# Editing an antibody Fv against a bacterial DUF2949 domain-containing protein

The binder covers a surface of this bacterial DUF2949 domain-containing protein where helices and their connecting loops present a mixture of hydrophobic, polar and charged side chains.

Target sequence: MNNYVSREMIIYLFNVLGLDESTIELGIKLSLKNNTPLPILLWSYGMLTIEELDKLYSFLFQKMD

Starting Fv: VH: EVQLVESGGGLVQPGGSLRLSCAASGFTYSSQWTHWVRQAPGKGLEWVASINPNVGKIYYADSVKGRFTISADTSKNTAYLQMNSLRAEDTAVYYCARYTADEESGVINRYWGQGTLVTVSS VL: DIQMTQSPSSLSASVGDRVTITCRASQSNVYSVAWYQQKPGKAPKLLIYSTSTLQSGVPSRFSGSRSGTDFTLTISSLQPEDFATYYCQQGYRKPLTFGQGTKVEIK

This is the structural model for those sequences.
Amino acid sequence: MNNYVSREMIIYLFNVLGLDESTIELGIKLSLKNNTPLPILLWSYGMLTIEELDKLYSFLFQKMD
Amino acid sequence: EVQLVESGGGLVQPGGSLRLSCAASGFTYSSQWTHWVRQAPGKGLEWVASINPNVGKIYYADSVKGRFTISADTSKNTAYLQMNSLRAEDTAVYYCARYTADEESGVINRYWGQGTLVTVSS
Amino acid sequence: DIQMTQSPSSLSASVGDRVTITCRASQSNVYSVAWYQQKPGKAPKLLIYSTSTLQSGVPSRFSGSRSGTDFTLTISSLQPEDFATYYCQQGYRKPLTFGQGTKVEIK
């Protein structure tokens, strides 16, 4: 829906990567406020590793096809 | 509907052990975090432990570390809290909470059970 | 560890009053909290997450805000169903912690 936050991002972060719910909720708020994609925002705050970010974007590209 | 049912509470002597269970129903494997939160009679909420079995993350409050062990059996959709070396201050209603991302909306929902009473008394 | 210091511990108010409850984080890197309402014999009910976002079905008289390390829950016009105990909770940093609670009683 939004260029910065999507359902698929949230589901992957929570169910697959296992991030804390409050980390995800904060990330969504900041992503929308700062017009920054949620995965990039979480990574920039140190809440995702580069490996986790890569996994998430690999998943998202596959879903987009 | 989604339900969480805690069980395993009861009366136990100091130094004893109990194992609490949190059985979930109405879920489709979407839940990733289970938390145990306790409330001593007339007191506030105290977080006890959390588990995310998909990534092996486990956390304990300092007050229970070394005495309590949280675990999960994802095939049974059940989380457990093994409580050893129980003390009077562990007397509380123990709630489990399950946080799930809705597969259709991506909304993170927070479900709570109704609690199970643990009484530690001589 | 992050401590959440909640104040006041209790307050008495009348229907229609504006009620403010404060929760202070012990560290400046706590960016958000959740607020829960609990009635006797019931599990906690989520009111607000991410500091100021209302949970679905929560009346708009509830609001949340942050100033530095202080997080505030406000009830703009207290209703009879709002007499309960309120807890703040941070789940951002381990260990997860709750405030000590604020009991809102009828005057």
């Amino acid at each position: 829906m939004n260029n910065y936050v999507s359902r698929e991002m949230i589901i992957y972060l929570f169910n697959v990567l296992g991030l804390d719910e409050s980390t995800i909720e904060l990330g969504i708020k900041l992503s929308l406020k700062n017009n920054t994609p949620l995965p990039i925002l979480l990574w920039s705050y140190g809440m995702l590793t580069i490996e986790e970010l890569d996994k998430l974007y690999s998943f998202l590209f596959q879903k987009m096809d | 509907e989604v339900q969480l049912v805690e069980s395993g509470g009861g009366l136990v002597q100091p130094g004893g052990s109990l194992r609490l269970s949190c059985a979930a129903s109405g879920f489709t494997y979407s839940s990733q975090w289970t938390h145990w939160v306790r409330q001593a009679p007339g007191k506030g909420l105290e977080w006890v432990a959390s588990i995310n079995p998909n990534v092996g993350k486990i956390y304990y409050a300092d007050s229970v570390k070394g005495r309590f062990t949280i675990s999960a059996d994802t095939s049974k959709n059940t989380a457990y809290l093994q409580m050893n070396s129980l003390r009077a201050e562990d007397t509380a209603v123990y709630y489990c909470a399950r946080y799930t991302a809705d597969e259709e909306s991506g909304v993170i929902n927070r479900y709570w059970g109704q609690g199970t009473l643990v009484t530690v008394s001589s | 560890d992050i401590q959440m210091t909640q104040s006041p511990s209790s307050l008495s108010a009348s229907v229609g009053d504006r009620v403010t409850i404060t929760c202070r984080a012990s560290q400046s890197n706590v960016y958000s909290v959740a607020w829960y309402q609990q009635k006797p014999g019931k599990a906690p009910k989520l009111l607000i997450y991410s500091t100021s976002t209302l949970q679905s079905g929560v009346p708009s008289r509830f609001s949340g805000s942050r100033s530095g390390t202080d997080f505030t829950l406000t009830i703009s016009s207290l209703q009879p169903e709002d007499f309960a105990t309120y807890y703040c909770q941070q789940g951002y940093r381990k260990p997860l912690t709750f405030g000590q609670g604020t009991k809102v009683e009828i005057k």

All structures and binding effects described here are computed, and none has been tested experimentally. Numbering is sequential along each chain. Binder residues are marked VH or VL, and unmarked residues belong to the target. Each design is built on and compared with the template, the best design so far.

## VH Val55→Leu / VH Gly106→Lys / VL Tyr92→Ile

Together, VH Val55→Leu / VH Gly106→Lys / VL Tyr92→Ile, in CDR-H2, CDR-H3 and CDR-L3, are predicted to be damaging. Neither this design nor the starting Fv docks reliably, so contacts cannot explain the difference. The start remains the template.

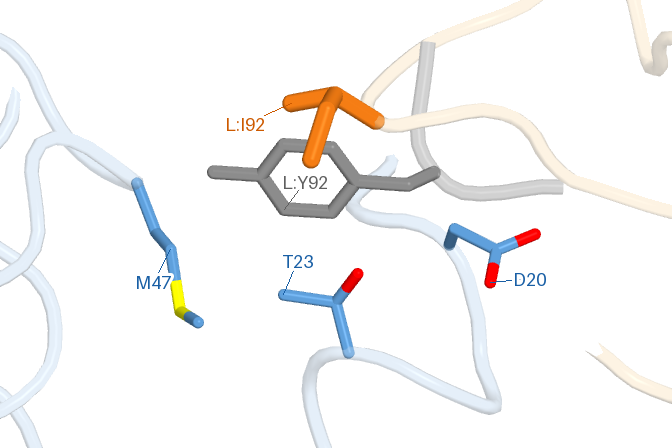
VL Tyr92→Ile near Asp20, Thr23 and Met47, with the old binder laid onto the new pose, the old side chain gray, the new one orange and target residues blue. The close-ups each come from a single predicted structure, whose polar contacts are dashed; a bond that most other predictions lack is treated as absent in the text.

## VH His35→Tyr / VL Ser50→Tyr / VL Ser52→Arg

With VH His35→Tyr / VL Ser50→Tyr / VL Ser52→Arg, predicted binding is weaker. These larger side chains in CDR-H1 and CDR-L2 leave the placement of the Fv uncertain, and they are dropped.

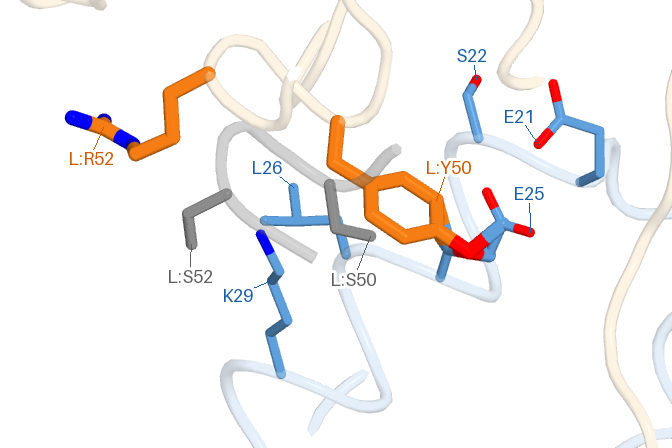
VL Ser50→Tyr / VL Ser52→Arg near Glu25, Leu26 and Lys29.

## VL Tyr92→Leu

VL Tyr92→Leu, in CDR-L3, is predicted to be advantageous and gives the new template. A credible pose emerges, with the leucine against Ser22 and Leu26. A smaller aliphatic side chain may fit this helix better than tyrosine; the earlier isoleucine came with other edits and cannot be judged separately.

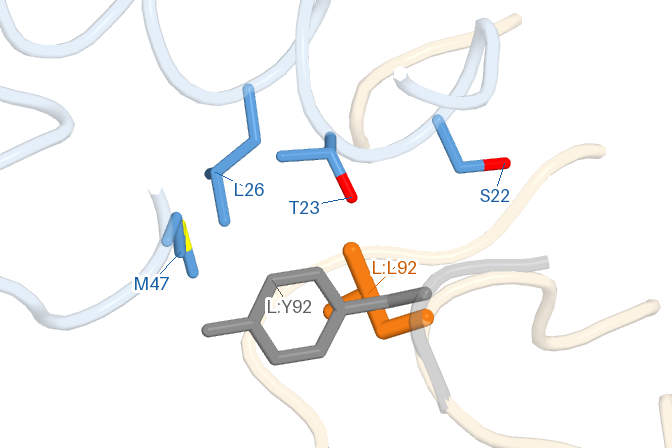
VL Tyr92→Leu with Ser22, Thr23, Leu26 and Met47.

## VL Ser32→Thr

VL Ser32→Thr, in CDR-L1, is predicted to be tolerated, with no clear gain. Serine grazes Leu26, whereas threonine makes no consistent contact. Elsewhere, VH Asn54 gains a hydrogen bond while VL Ser50 loses one and VH Gln32 leaves Phe14. The template stands.

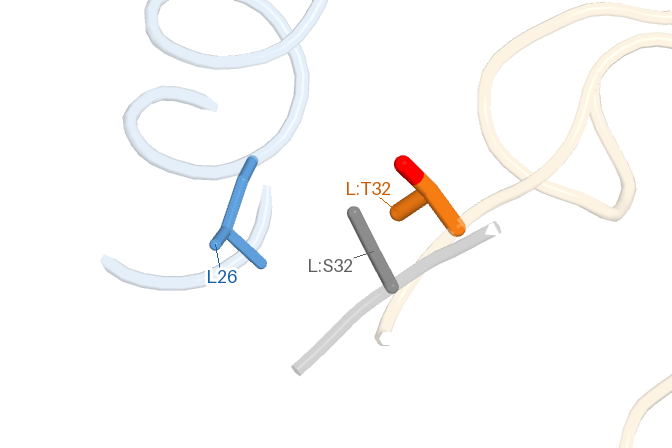
VL Ser32→Thr beside Leu26.

## VH Thr100→Gly

VH Thr100→Gly, in CDR-H3, leaves predicted binding essentially unchanged and is not kept. Both residues only brush Phe14, suggesting that the side chain contributes little. The pose shifts, with VH Ser31 replacing VH Gln32 against that ring.

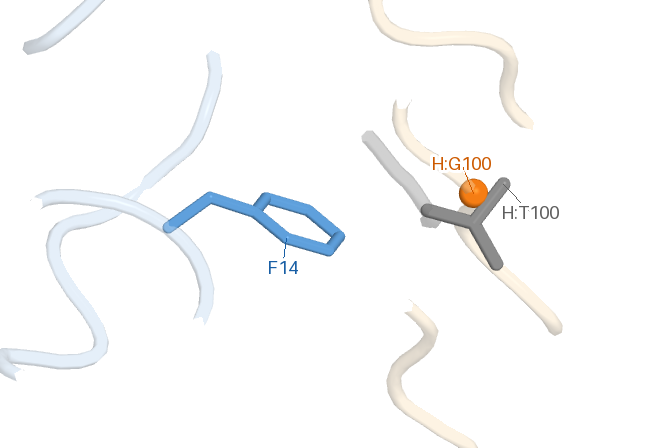
VH Thr100→Gly beside Phe14.

## VH Ile108→Met

VH Ile108→Met, in CDR-H3, is predicted to be damaging. Isoleucine lies against Ile10, Phe14, Glu21 and Ile24; methionine trades the Phe14 contact for Glu25, and VH Gln32 also loses Phe14. The branched, less flexible isoleucine probably covers this hydrophobic patch better, and it stays.

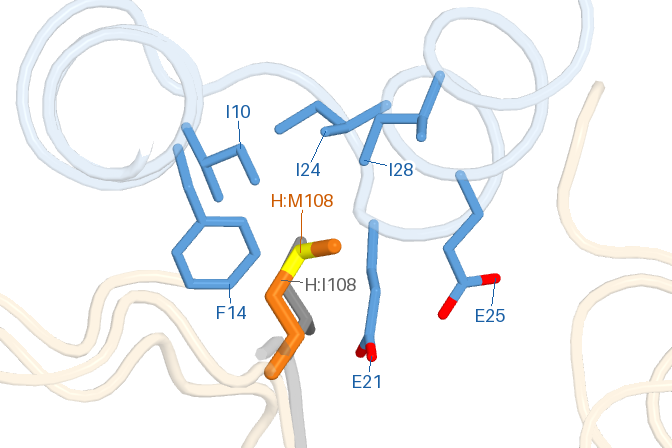
VH Ile108→Met with Ile10, Phe14, Glu21, Ile24 and Glu25.

## VH Ala101→Ile / VH Arg110→Tyr / VL Lys94→Ser

After VH Ala101→Ile / VH Arg110→Tyr / VL Lys94→Ser, predicted binding is much weaker, and the template is retained. There, VH Ala101 touches Phe14, while VH Arg110 in CDR-H3 and VL Lys94 in CDR-L3 form salt bridges with Glu25 and Asp20, respectively. The edited Fv has no dependable pose. Removing two positive charges opposite acidic residues is a plausible cause, though no edit is isolated.

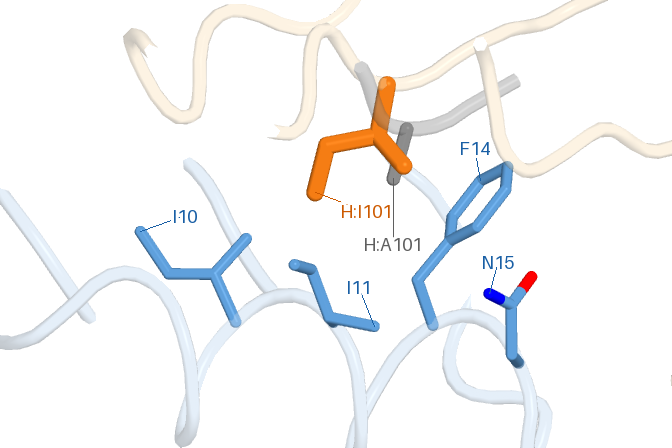
VH Ala101→Ile with Ile10, Ile11, Phe14 and Asn15.

## VH Asn52→Arg / VH Thr100→Ser / VH Ser105→Leu

The combination VH Asn52→Arg / VH Thr100→Ser / VH Ser105→Leu is predicted to be severely damaging and is discarded. The original CDR-H2 asparagine skims Phe14 and Gly18, and the CDR-H3 threonine and serine skim Phe14 and Arg7, respectively. Such light contacts do not explain why the design no longer docks reliably, although added bulk may crowd the interface.

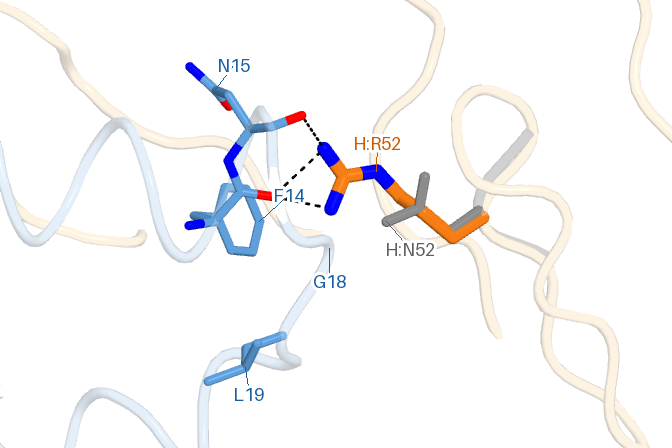
VH Asn52→Arg with Phe14, Asn15, Gly18 and Leu19.

## VL Ser52→Leu

VL Ser52→Leu, in CDR-L2, weakens predicted binding. Serine hydrogen-bonds to Lys29, which a leucine side chain cannot do, and this loss may be why the pose becomes uncertain. Serine is retained.

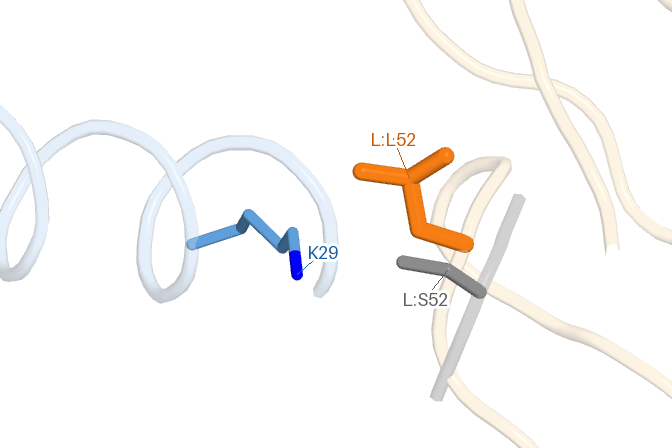
VL Ser52→Leu beside Lys29.

## VH Val55→Ser / VH Ala101→Leu / VL Ser32→Thr

With VH Val55→Ser / VH Ala101→Leu / VL Ser32→Thr, predicted binding is stronger, and all three enter the template. VH Ser55 exchanges valine's packing against Gly18 for a backbone-to-backbone hydrogen bond with Asn15. VH Leu101 reaches Ile10 and Ile11 as well as Phe14, and VL Thr32 now rests against Leu26. Fuller hydrophobic coverage may underlie the gain, but the credit cannot be divided among the edits.

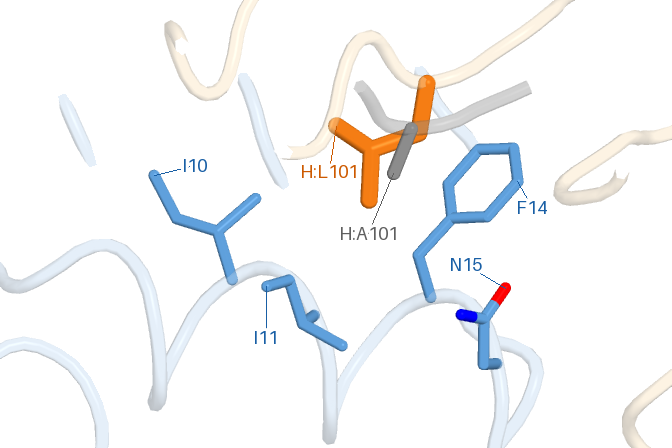
VH Ala101→Leu with Ile10, Ile11, Phe14 and Asn15.

## VH Leu101→Ser

VH Leu101→Ser is predicted to be highly damaging. Serine hydrogen-bonds to Asn15 but gives up the packing against Ile10, Ile11 and Phe14, and VH Ser31 and VH Asn52 also lose contacts with Phe14. A polar bond appears to be poor compensation for uncovering this patch, so leucine stays.

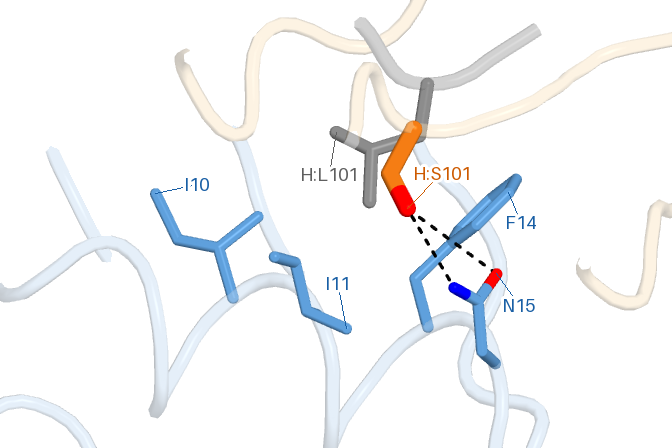
VH Leu101→Ser with Ile10, Ile11, Phe14 and Asn15.

## VH Leu101→Asp

VH Leu101→Asp makes predicted binding much weaker and is rejected. Both the aspartate and VH Glu103 gain salt bridges with Arg7, but leucine's hydrophobic contacts disappear. Since aspartate branches much as leucine does, nonpolar character seems to matter more here than charge pairing.

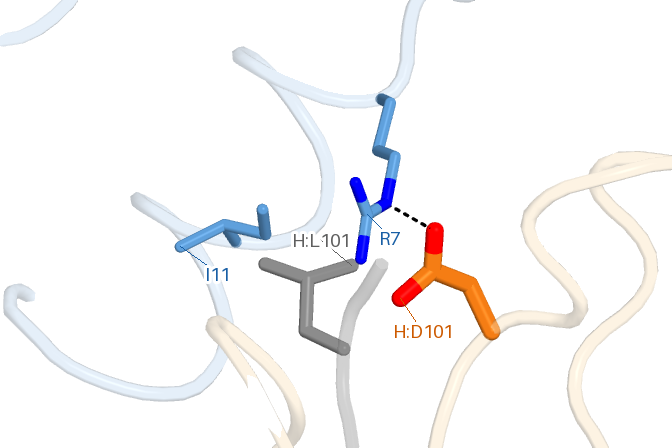
VH Leu101→Asp near Arg7 and Ile11, with the old binder laid onto the new pose.

## VH Arg110→Tyr / VL Tyr49→Phe / VL Ser50→Thr

VH Arg110→Tyr / VL Tyr49→Phe / VL Ser50→Thr is predicted to be strongly damaging, leaving the template unchanged. VH Tyr110 touches Glu21 and replaces the Glu25 salt bridge with a hydrogen bond. VL Phe49 still lies against Glu25, and VL Thr50 adds packing there while keeping its backbone bond to Lys29. The lost charge is the likeliest cause, although that edit is never made alone.

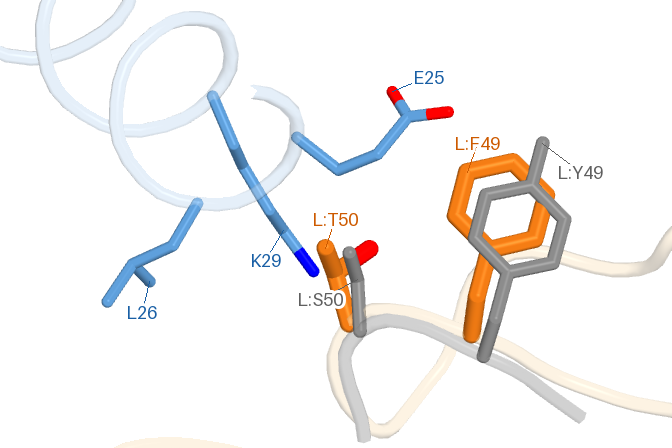
VL Tyr49→Phe / VL Ser50→Thr with Glu25, Leu26 and Lys29.

## VL Tyr49→Arg

The framework edit VL Tyr49→Arg is predicted to be advantageous and joins the template. Where tyrosine only rests against Glu25, arginine forms a salt bridge, probably a better match for this acidic helix. The pose also shifts: VH Trp33 moves its hydrogen bond from the backbone of Leu19 to that of Phe14, and VH Asn52 engages Asn15.

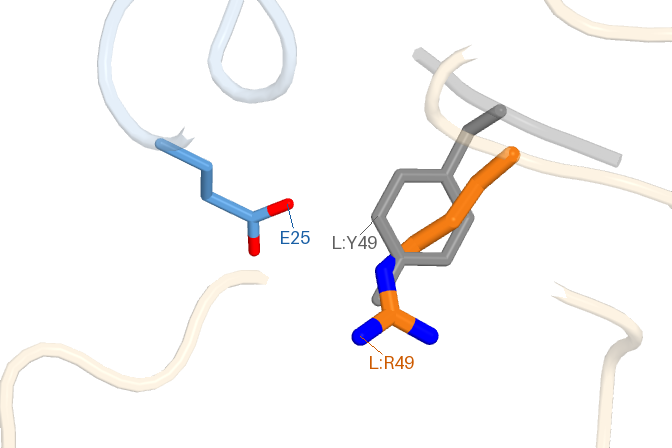
VL Tyr49→Arg beside Glu25, with the old binder laid onto the new pose.

## VL Arg93→Asn

With VL Arg93→Asn, in CDR-L3, predicted binding is far weaker. Arginine lies along Leu19, hydrogen-bonds to the Met47 backbone and forms a salt bridge with Glu52. Asparagine holds none of these contacts, presumably lacking both reach and charge, and the pose moves. Arginine is kept.

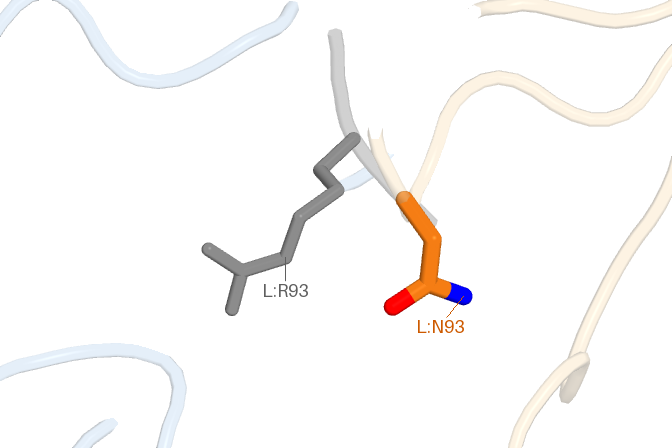
VL Arg93→Asn, with the old binder laid onto the new pose and no target residue close enough to draw.

## The resulting Fv and what the target favors

The best design carries VH Val55→Ser / VH Ala101→Leu / VL Ser32→Thr / VL Tyr49→Arg / VL Tyr92→Leu. Its interface is modelled with confidence, and its predicted binding is far stronger than that of the start.

Its sequence: VH: EVQLVESGGGLVQPGGSLRLSCAASGFTYSSQWTHWVRQAPGKGLEWVASINPNSGKIYYADSVKGRFTISADTSKNTAYLQMNSLRAEDTAVYYCARYTLDEESGVINRYWGQGTLVTVSS VL: DIQMTQSPSSLSASVGDRVTITCRASQSNVYTVAWYQQKPGKAPKLLIRSTSTLQSGVPSRFSGSRSGTDFTLTISSLQPEDFATYYCQQGLRKPLTFGQGTKVEIK

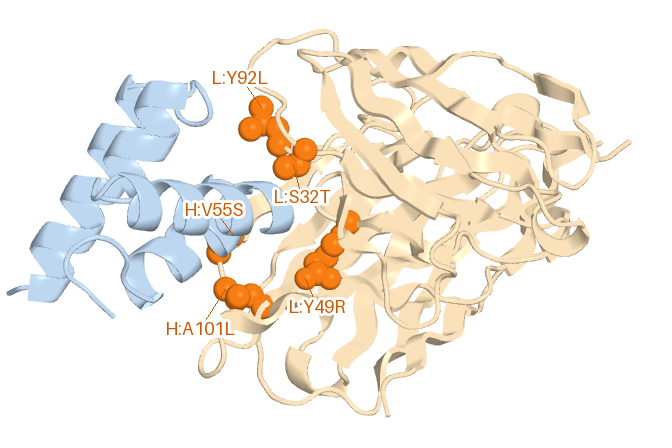
The whole final complex, with the target pale blue, the binder pale orange and side chains that differ from the start as orange spheres.

The predictions favor hydrophobic coverage of Ile10, Ile11 and Phe14 by leucine at VH 101, with VH Ser31 and VH Trp33 also against Phe14 and small polar CDR-H2 residues at Asn15. They favor leucine over tyrosine at VL 92, which ends up against Met47, and isoleucine over methionine at VH 108.

Opposite the acidic residues they favor long, positive side chains: VL Arg49 for Glu25, VL Arg93 for Glu52 and, less certainly, VH Arg110, which pairs with Asp20 and Glu21 in the final pose. They argue against removing these charges, replacing VL Ser52 with leucine, or placing a polar or acidic residue at VH 101, even one that gains a hydrogen bond or salt bridge.